# Mutating an antibody Fv against a DUF3263 domain-containing protein

The target is a DUF3263 domain-containing protein from Microbacteriaceae: MGEAERAGADGTPVGPAPATGLSDRDRAVLDFEARGWKHAGAKEQAIRSQFGLSAARYYQLLGRVIESPAALVHDPMLVRRLQRVRADRLEARTERLRPPR

The starting Fv, with its heavy (H:) and light (L:) chains each numbered sequentially: VH: QVQLVQSGAEVKKPGASVKVSCKASGYTFTDDDINWVRQATGQGLEWMGWIDPESGSTGYAQKFQGRVTMTRNTSISTAYMELSSLRSEDTAVYYCARPPDDIDGSNFDYWGQGTTVTVSS VL: QSVLTQPPSVSAAPGQKVTISCSGSSSNIGNKLVSWYQQLPGTAPKLLIYDNSERPSGIPDRFSGSKSGTSATLGITGLQTGDEADYYCGTPDSSSSPGFVFGGGTKLTVL

Computed backbone of the complex, before any changes:
Amino acid sequence: MGEAERAGADGTPVGPAPATGLSDRDRAVLDFEARGWKHAGAKEQAIRSQFGLSAARYYQLLGRVIESPAALVHDPMLVRRLQRVRADRLEARTERLRPPR
Amino acid sequence: QVQLVQSGAEVKKPGASVKVSCKASGYTFTDDDINWVRQATGQGLEWMGWIDPESGSTGYAQKFQGRVTMTRNTSISTAYMELSSLRSEDTAVYYCARPPDDIDGSNFDYWGQGTTVTVSS
Amino acid sequence: QSVLTQPPSVSAAPGQKVTISCSGSSSNIGNKLVSWYQQLPGTAPKLLIYDNSERPSGIPDRFSGSKSGTSATLGITGLQTGDEADYYCGTPDSSSSPGFVFGGGTKLTVL
């Protein structure tokens, strides 16, 4: 239970009027992902520090954010990469949760 | 709906330990962290830590490192907070809390009813 | 002493507007989302504002939140006697990772 920390310490959400459709949370998520994460364990700890979320909840949130038209307009290269990573992660998670026979 | 029900009031002597339980219902227990927050009489809220019920991983506020242990039993959807080496300043109401279902965030929307712990000689 | 600083008390008459400030640093409010909690006497806290400015379902729009730099503000318009409560800001804090911090709380009196 905390609020998100912006990646890259590029500043606050304060500045020119925000783009229509990109919420403070969506921006915080995209900033966090833009940092580039090498190790899953470190990322999961940072997710808790930044957002106060479990990894499962964070990835649900990320999935909604990157399907947002406003996110794609904001950073199409990042969003398309994240969509690919999410699809790969969902496939791996589905394999782990698949009932054994 | 989502409910967090805590164990009853405790009276302890200095130096003892207390273990407060928080039984969750109305959602999948392992989907969300359980956070613990305390409040001394007439004072503000003080965050103590979280537990991830799926993995058992924890994160504690610096102030409580070495004295607090958070655990869970997933088969009965119950989280626990144990505080050791109790002092009179640990007299407080202890709450468990979790984030709301539809707002995925760092929000404490579901709170237990609170457990009063009194530490006195 | 609290990492997030709030005034200890504020007061105003019914129907008026009040603001409650929450001052932090770049390790918390400056880079993280802020939430606000209302605690009526004798009850558990209740979420009032999340993600800096969003209201949960059931919270009337006379409650508003904003942040600028390292400060956050809760605004309450059309004050009612039922708004007498303690109000807390909260946010993650990376100065002690992983961590969450609450402000010291502000007692609102409606006179």

Every structure and binding outcome here is a prediction, with no laboratory measurement behind it.

1. H:N107, in CDR-H3, makes no lasting contact with the target. Would you expect H:N107E to help the Fv engage? No, predicted engagement seems unaffected, and the starting Fv remains the parent, the design on which candidates are built and against which they are judged. The glutamate finds no steady partner either, which may be why the added charge matters little, although the pose shifts and L:P92 comes to rest against target F51.

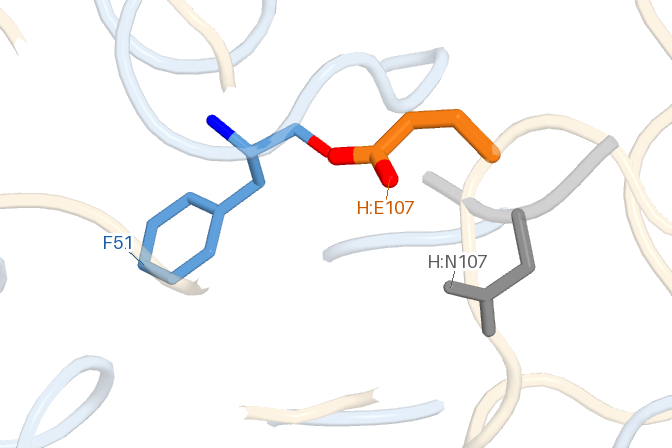
H:N107E near target F51, with the old binder laid onto the new pose, the old side chain in gray, the new one in orange and the target's residues in blue. Here and below, any dashes link polar atoms that lie close in one sampled model; some don't hold up in repeat predictions, and the text doesn't count them.

2. L:N52, in CDR-L2, hydrogen-bonds to D24 on a target helix. In which direction does L:N52L push binding? Steeply downward, by prediction, so the parent stays. The candidate has no reliable modelled pose from which to read contacts. Leucine is close to asparagine in size but has no side-chain hydrogen-bond donor, so it probably leaves the target's carboxylate without a partner.

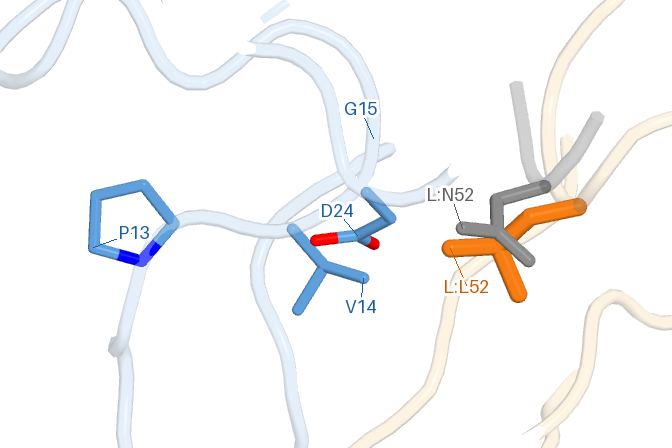
L:N52L with target P13, V14, G15 and D24.

3. H:D104, in CDR-H3, only grazes target R25, L61 and R64. Relative to the parent, is the H:D104P candidate a tighter or a looser binder? Tighter, as computed, and it becomes the parent. The pose shifts, the backbone at this position hydrogen-bonds to target R25, and the proline lies against target L53. An aspartate near two arginines looks attractive on paper, but this one hardly engages them. Proline offers a nonpolar surface and may hold the loop in a shape that presents its backbone to the arginine.

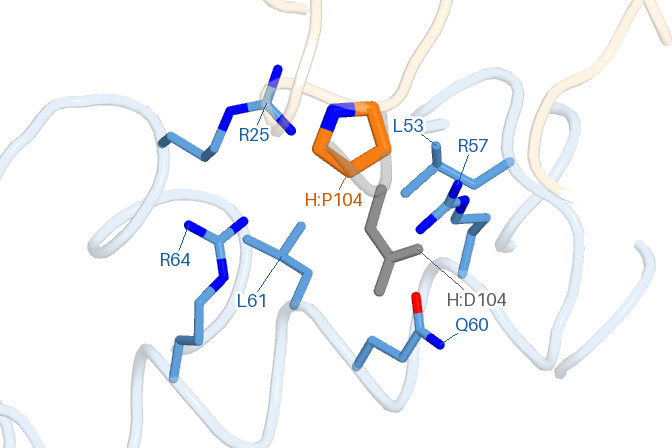
H:D104P with target R25, L53, R57, Q60, L61 and R64.

4. L:D51, in CDR-L2, rests against target R25 and forms a salt bridge with it. Would you expect L:D51G to help engagement? No, it is predicted to hinder it severely, and the aspartate is kept. The modelled complex settles into no dependable arrangement. Glycine removes both the charge and the side-chain surface that meet the arginine, and it may also loosen the loop.

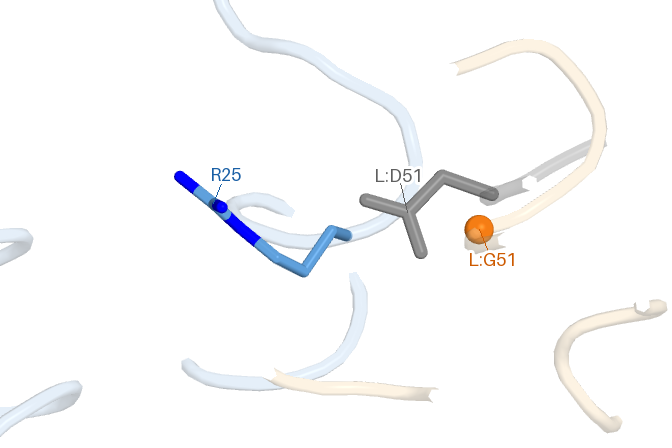
L:D51G with target R25.

5. The parent still has L:N52 and its hydrogen bond to target D24. Which way does L:N52I push binding? Downward, in the prediction, so the mutation is dropped. Isoleucine sits against target D24, but the hydrogen bond is gone. Leucine and isoleucine both lose to asparagine, albeit on different parents, which suggests that nonpolar contact is a poor substitute for a polar partner here.

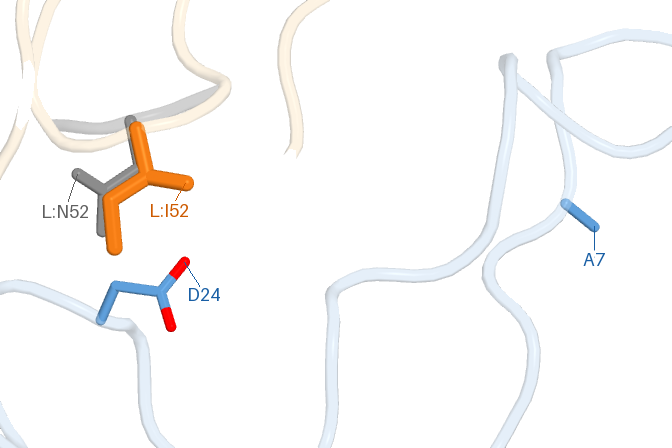
L:N52I with target A7 and D24.

6. L:L33, in CDR-L1, lies against target D24 and R25. Does L:L33I give a tighter or a looser binder than the parent? A far looser one, as modelled, and leucine stays. No trustworthy pose emerges, so the cause is uncertain. The two side chains are isomers, but isoleucine branches closer to the backbone, which could spoil the fit against the helix or disturb the loop. A swap that conserves chemistry need not conserve shape.

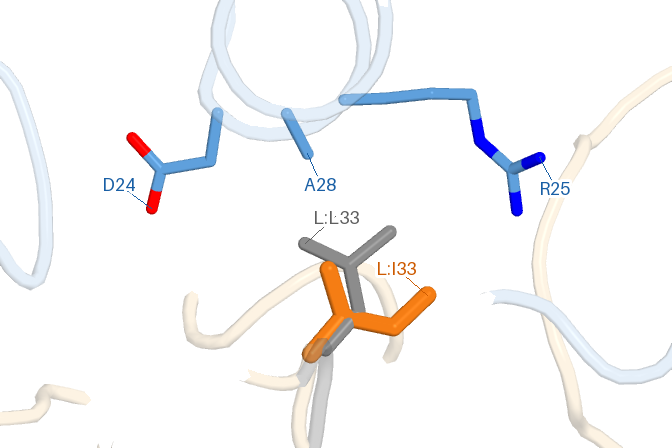
L:L33I with target D24, R25 and A28, the candidate laid onto the parent's pose.

7. Return to L:D51 and its salt bridge with target R25. Should L:D51R help the Fv engage? No, the prediction is a large loss, and the parent is unchanged. The candidate cannot be placed on the target with confidence. Arginine would set a positive charge beside another, but since glycine also fares badly, losing the acidic partner of target R25 may be explanation enough.

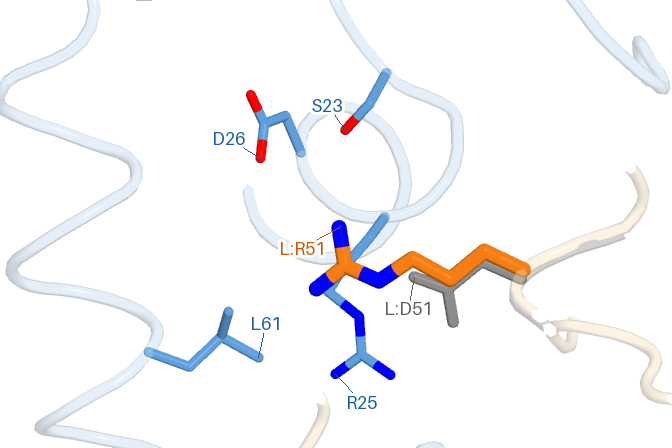
L:D51R with target S23, R25, D26 and L61, the candidate laid onto the parent's pose.

8. L:S53, also in CDR-L2, has no persistent contact with the target. In which direction does L:S53Y move binding? Nowhere much; predicted binding stays put, and serine is retained. In a shifted pose, the tyrosine leans on target D24 and hydrogen-bonds to its backbone. These new contacts bring no evident benefit, perhaps because the cost of accommodating a large ring offsets them.

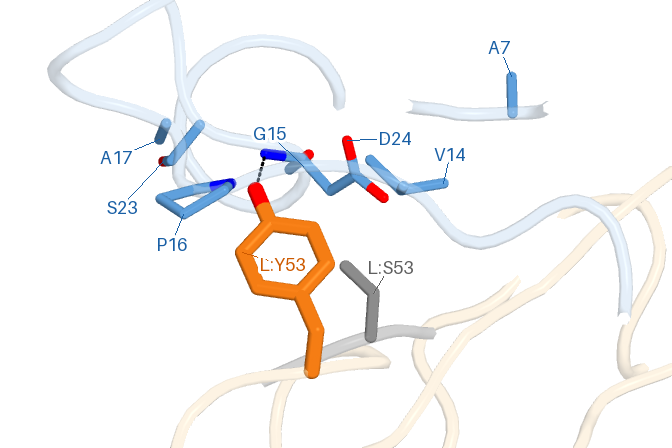
L:S53Y with target A7, V14 through A17, S23 and D24.

9. H:D33, in CDR-H1, forms a salt bridge with R48 on a target helix. Is the H:D33Y candidate tighter or looser than the parent? It is computed to be much looser and is set aside. With no credible pose to inspect, we can only infer the reason: tyrosine gives up the negative charge that pairs with the arginine, and its bulk may crowd the site.

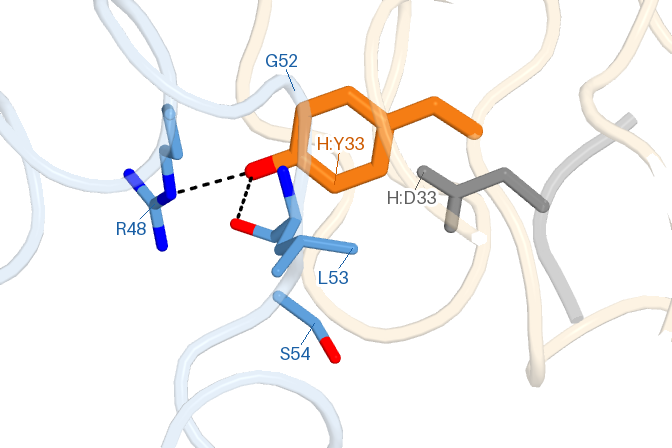
H:D33Y with target R48, G52, L53 and S54.

10. H:S106, in CDR-H3, shares a backbone-to-backbone hydrogen bond with target F51. Would you expect H:S106P to help engagement? Yes, it is predicted to help, and the parent now carries H:D104P/H:S106P. The proline settles against G52 in the target's loop, while the hydrogen bond disappears, as does a salt bridge between H:D52 and target R48. Those losses make the gain hard to explain by contacts alone. Glycine lets a ring approach closely, and another proline may further steady CDR-H3.

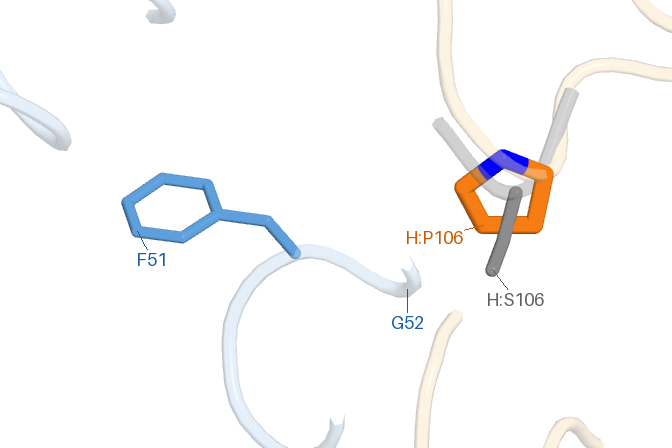
H:S106P with target F51 and G52.

11. H:W50, in CDR-H2, lies against target R48. In which direction does H:W50E push binding? Downward, as computed, so tryptophan stays. The glutamate does form a salt bridge with target R48, but the pose shifts and H:D33 switches from that arginine to target R57. H:D32 loses its own bridge to target R57, and H:P104 leaves target L53. New hydrogen bonds, from the H:T30 backbone to target R57 and from H:D52 to target S54, apparently do not compensate. Target R48 seems better served by an aromatic surface here and a charge from H:D33.

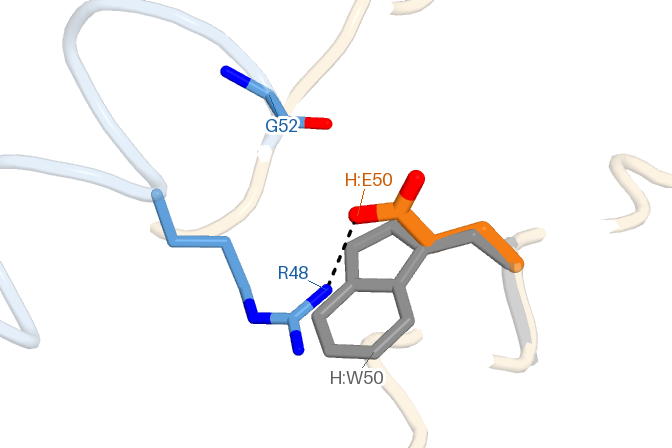
H:W50E with target R48 and G52, the old binder laid onto the new pose.

12. In the current parent, H:P104 touches target L53 and R57, and its backbone hydrogen-bonds to target R25. Does H:P104Q make a tighter or a looser binder? Far looser, by prediction, and proline is kept. Glutamine makes the same contacts, so they do not explain the drop. Proline outperforms both aspartate and glutamine here, which fits the idea that its value lies in restraining the backbone.

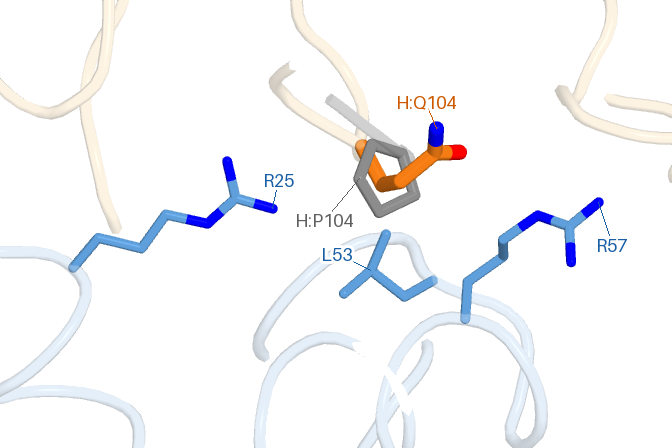
H:P104Q with target R25, L53 and R57.

13. Next door in CDR-H3, H:I103 only brushes target R25. Would you expect H:I103Y to help? No, modelled engagement weakens, and the parent stands. The tyrosine's backbone hydrogen-bonds to target R25, H:P106 gains contact with target F51, and L:K32 meets target S49. However, H:P104 parts from target L53, as it does with H:W50E. The larger side chain may be displacing the loop from a more useful position.

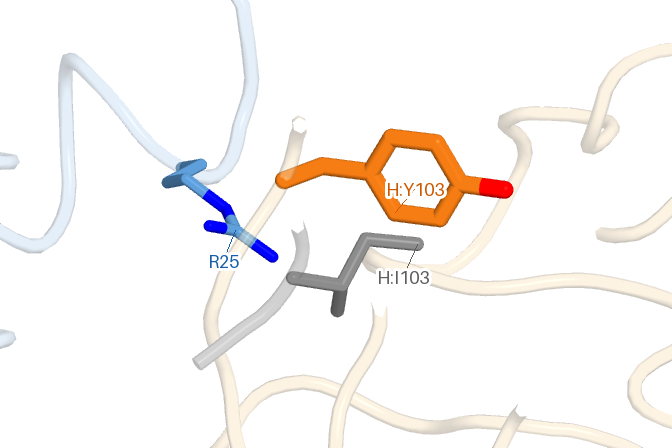
H:I103Y with target R25.

14. L:P92, in CDR-L3, makes only glancing contact with target S49 and Q50. Which way does L:P92L push binding? Upward, in the prediction, and the mutation joins the two heavy-chain prolines in the parent. Leucine reaches target F51 and G52, where a helix gives way to a loop, while H:P106 loses its contact with target G52. The longer nonpolar side chain probably covers a hydrophobic patch that the compact proline reaches poorly.

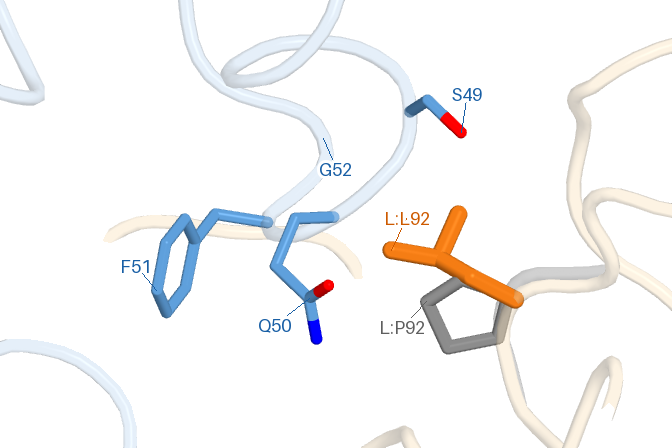
L:P92L with target S49, Q50, F51 and G52, the old binder laid onto the new pose.

15. L:L92 now sits against target F51 and G52. Relative to this parent, is the L:L92D candidate tighter or looser? Much looser, as computed, so leucine remains. The pose shifts and the aspartate merely skims target S49 through G52, although the H:D102 backbone gains a hydrogen bond to target R64 and H:P106 returns to target G52. A carboxylate is costly to strip of water and offers little to a phenyl ring, which supports a hydrophobic role for this position.

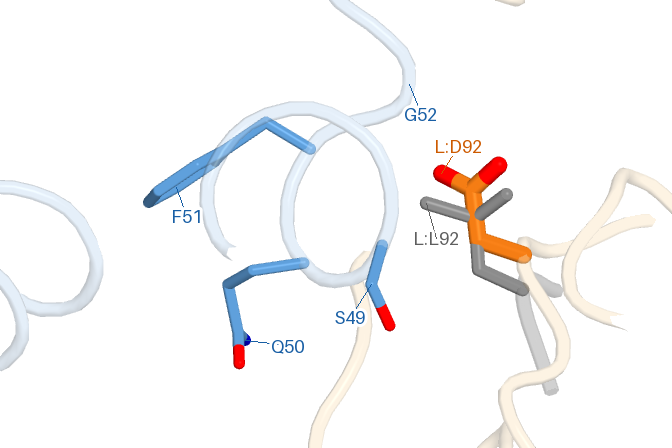
L:L92D with target S49, Q50, F51 and G52.

16. L:N31, in CDR-L1, hydrogen-bonds through its backbone to target Q50. Would you expect L:N31G to help the Fv engage? No, predicted engagement is about the same, and the parent is retained. Glycine keeps that bond, and the H:T30 backbone picks up one to target R57. The asparagine side chain is probably dispensable because the main chain makes the contact.

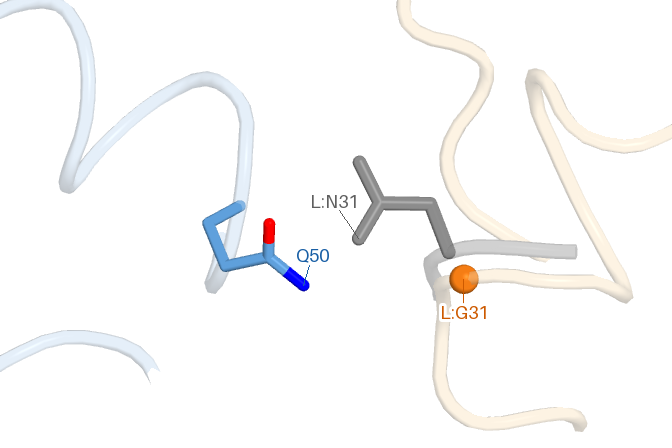
L:N31G with target Q50.

The best-ranked design in the series carries H:D104P/H:S106P/L:P92L. It is predicted to bind far better than the starting Fv, and its interface is modelled with confidence.

Its sequence is: VH: QVQLVQSGAEVKKPGASVKVSCKASGYTFTDDDINWVRQATGQGLEWMGWIDPESGSTGYAQKFQGRVTMTRNTSISTAYMELSSLRSEDTAVYYCARPPDDIPGPNFDYWGQGTTVTVSS VL: QSVLTQPPSVSAAPGQKVTISCSGSSSNIGNKLVSWYQQLPGTAPKLLIYDNSERPSGIPDRFSGSKSGTSATLGITGLQTGDEADYYCGTLDSSSSPGFVFGGGTKLTVL

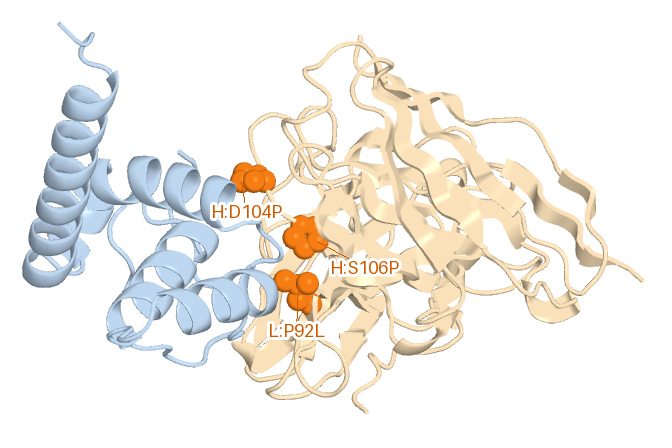
The whole final complex, with the target in pale blue, the binder in pale orange and the side chains of H:D104P/H:S106P/L:P92L as orange spheres.

What, then, does this target want from a binder? The predictions favor acidic partners for its arginines: L:D51 for target R25, H:D33 for target R48 and H:D32 for target R57, though the last is never mutated here. They also favor an aromatic side chain at H:W50 beside target R48, a hydrogen-bond donor at L:N52 for target D24, and the particular shape of leucine at L:L33. Around target F51, G52 and L53, the preference is for nonpolar residues, with leucine at L:92 and prolines at H:104 and H:106 that may act largely by shaping CDR-H3.

The predictions argue against replacing the acids at L:D51 or H:D33, putting an aliphatic side chain at L:52 or a tyrosine at H:103, giving up the proline at H:104, and placing an acid at H:50 or L:92. H:N107, L:S53 and L:N31 each tolerate the one mutation tried, without gain. A new salt bridge or hydrogen bond is not enough to improve predicted binding, so weigh each against the contacts it displaces.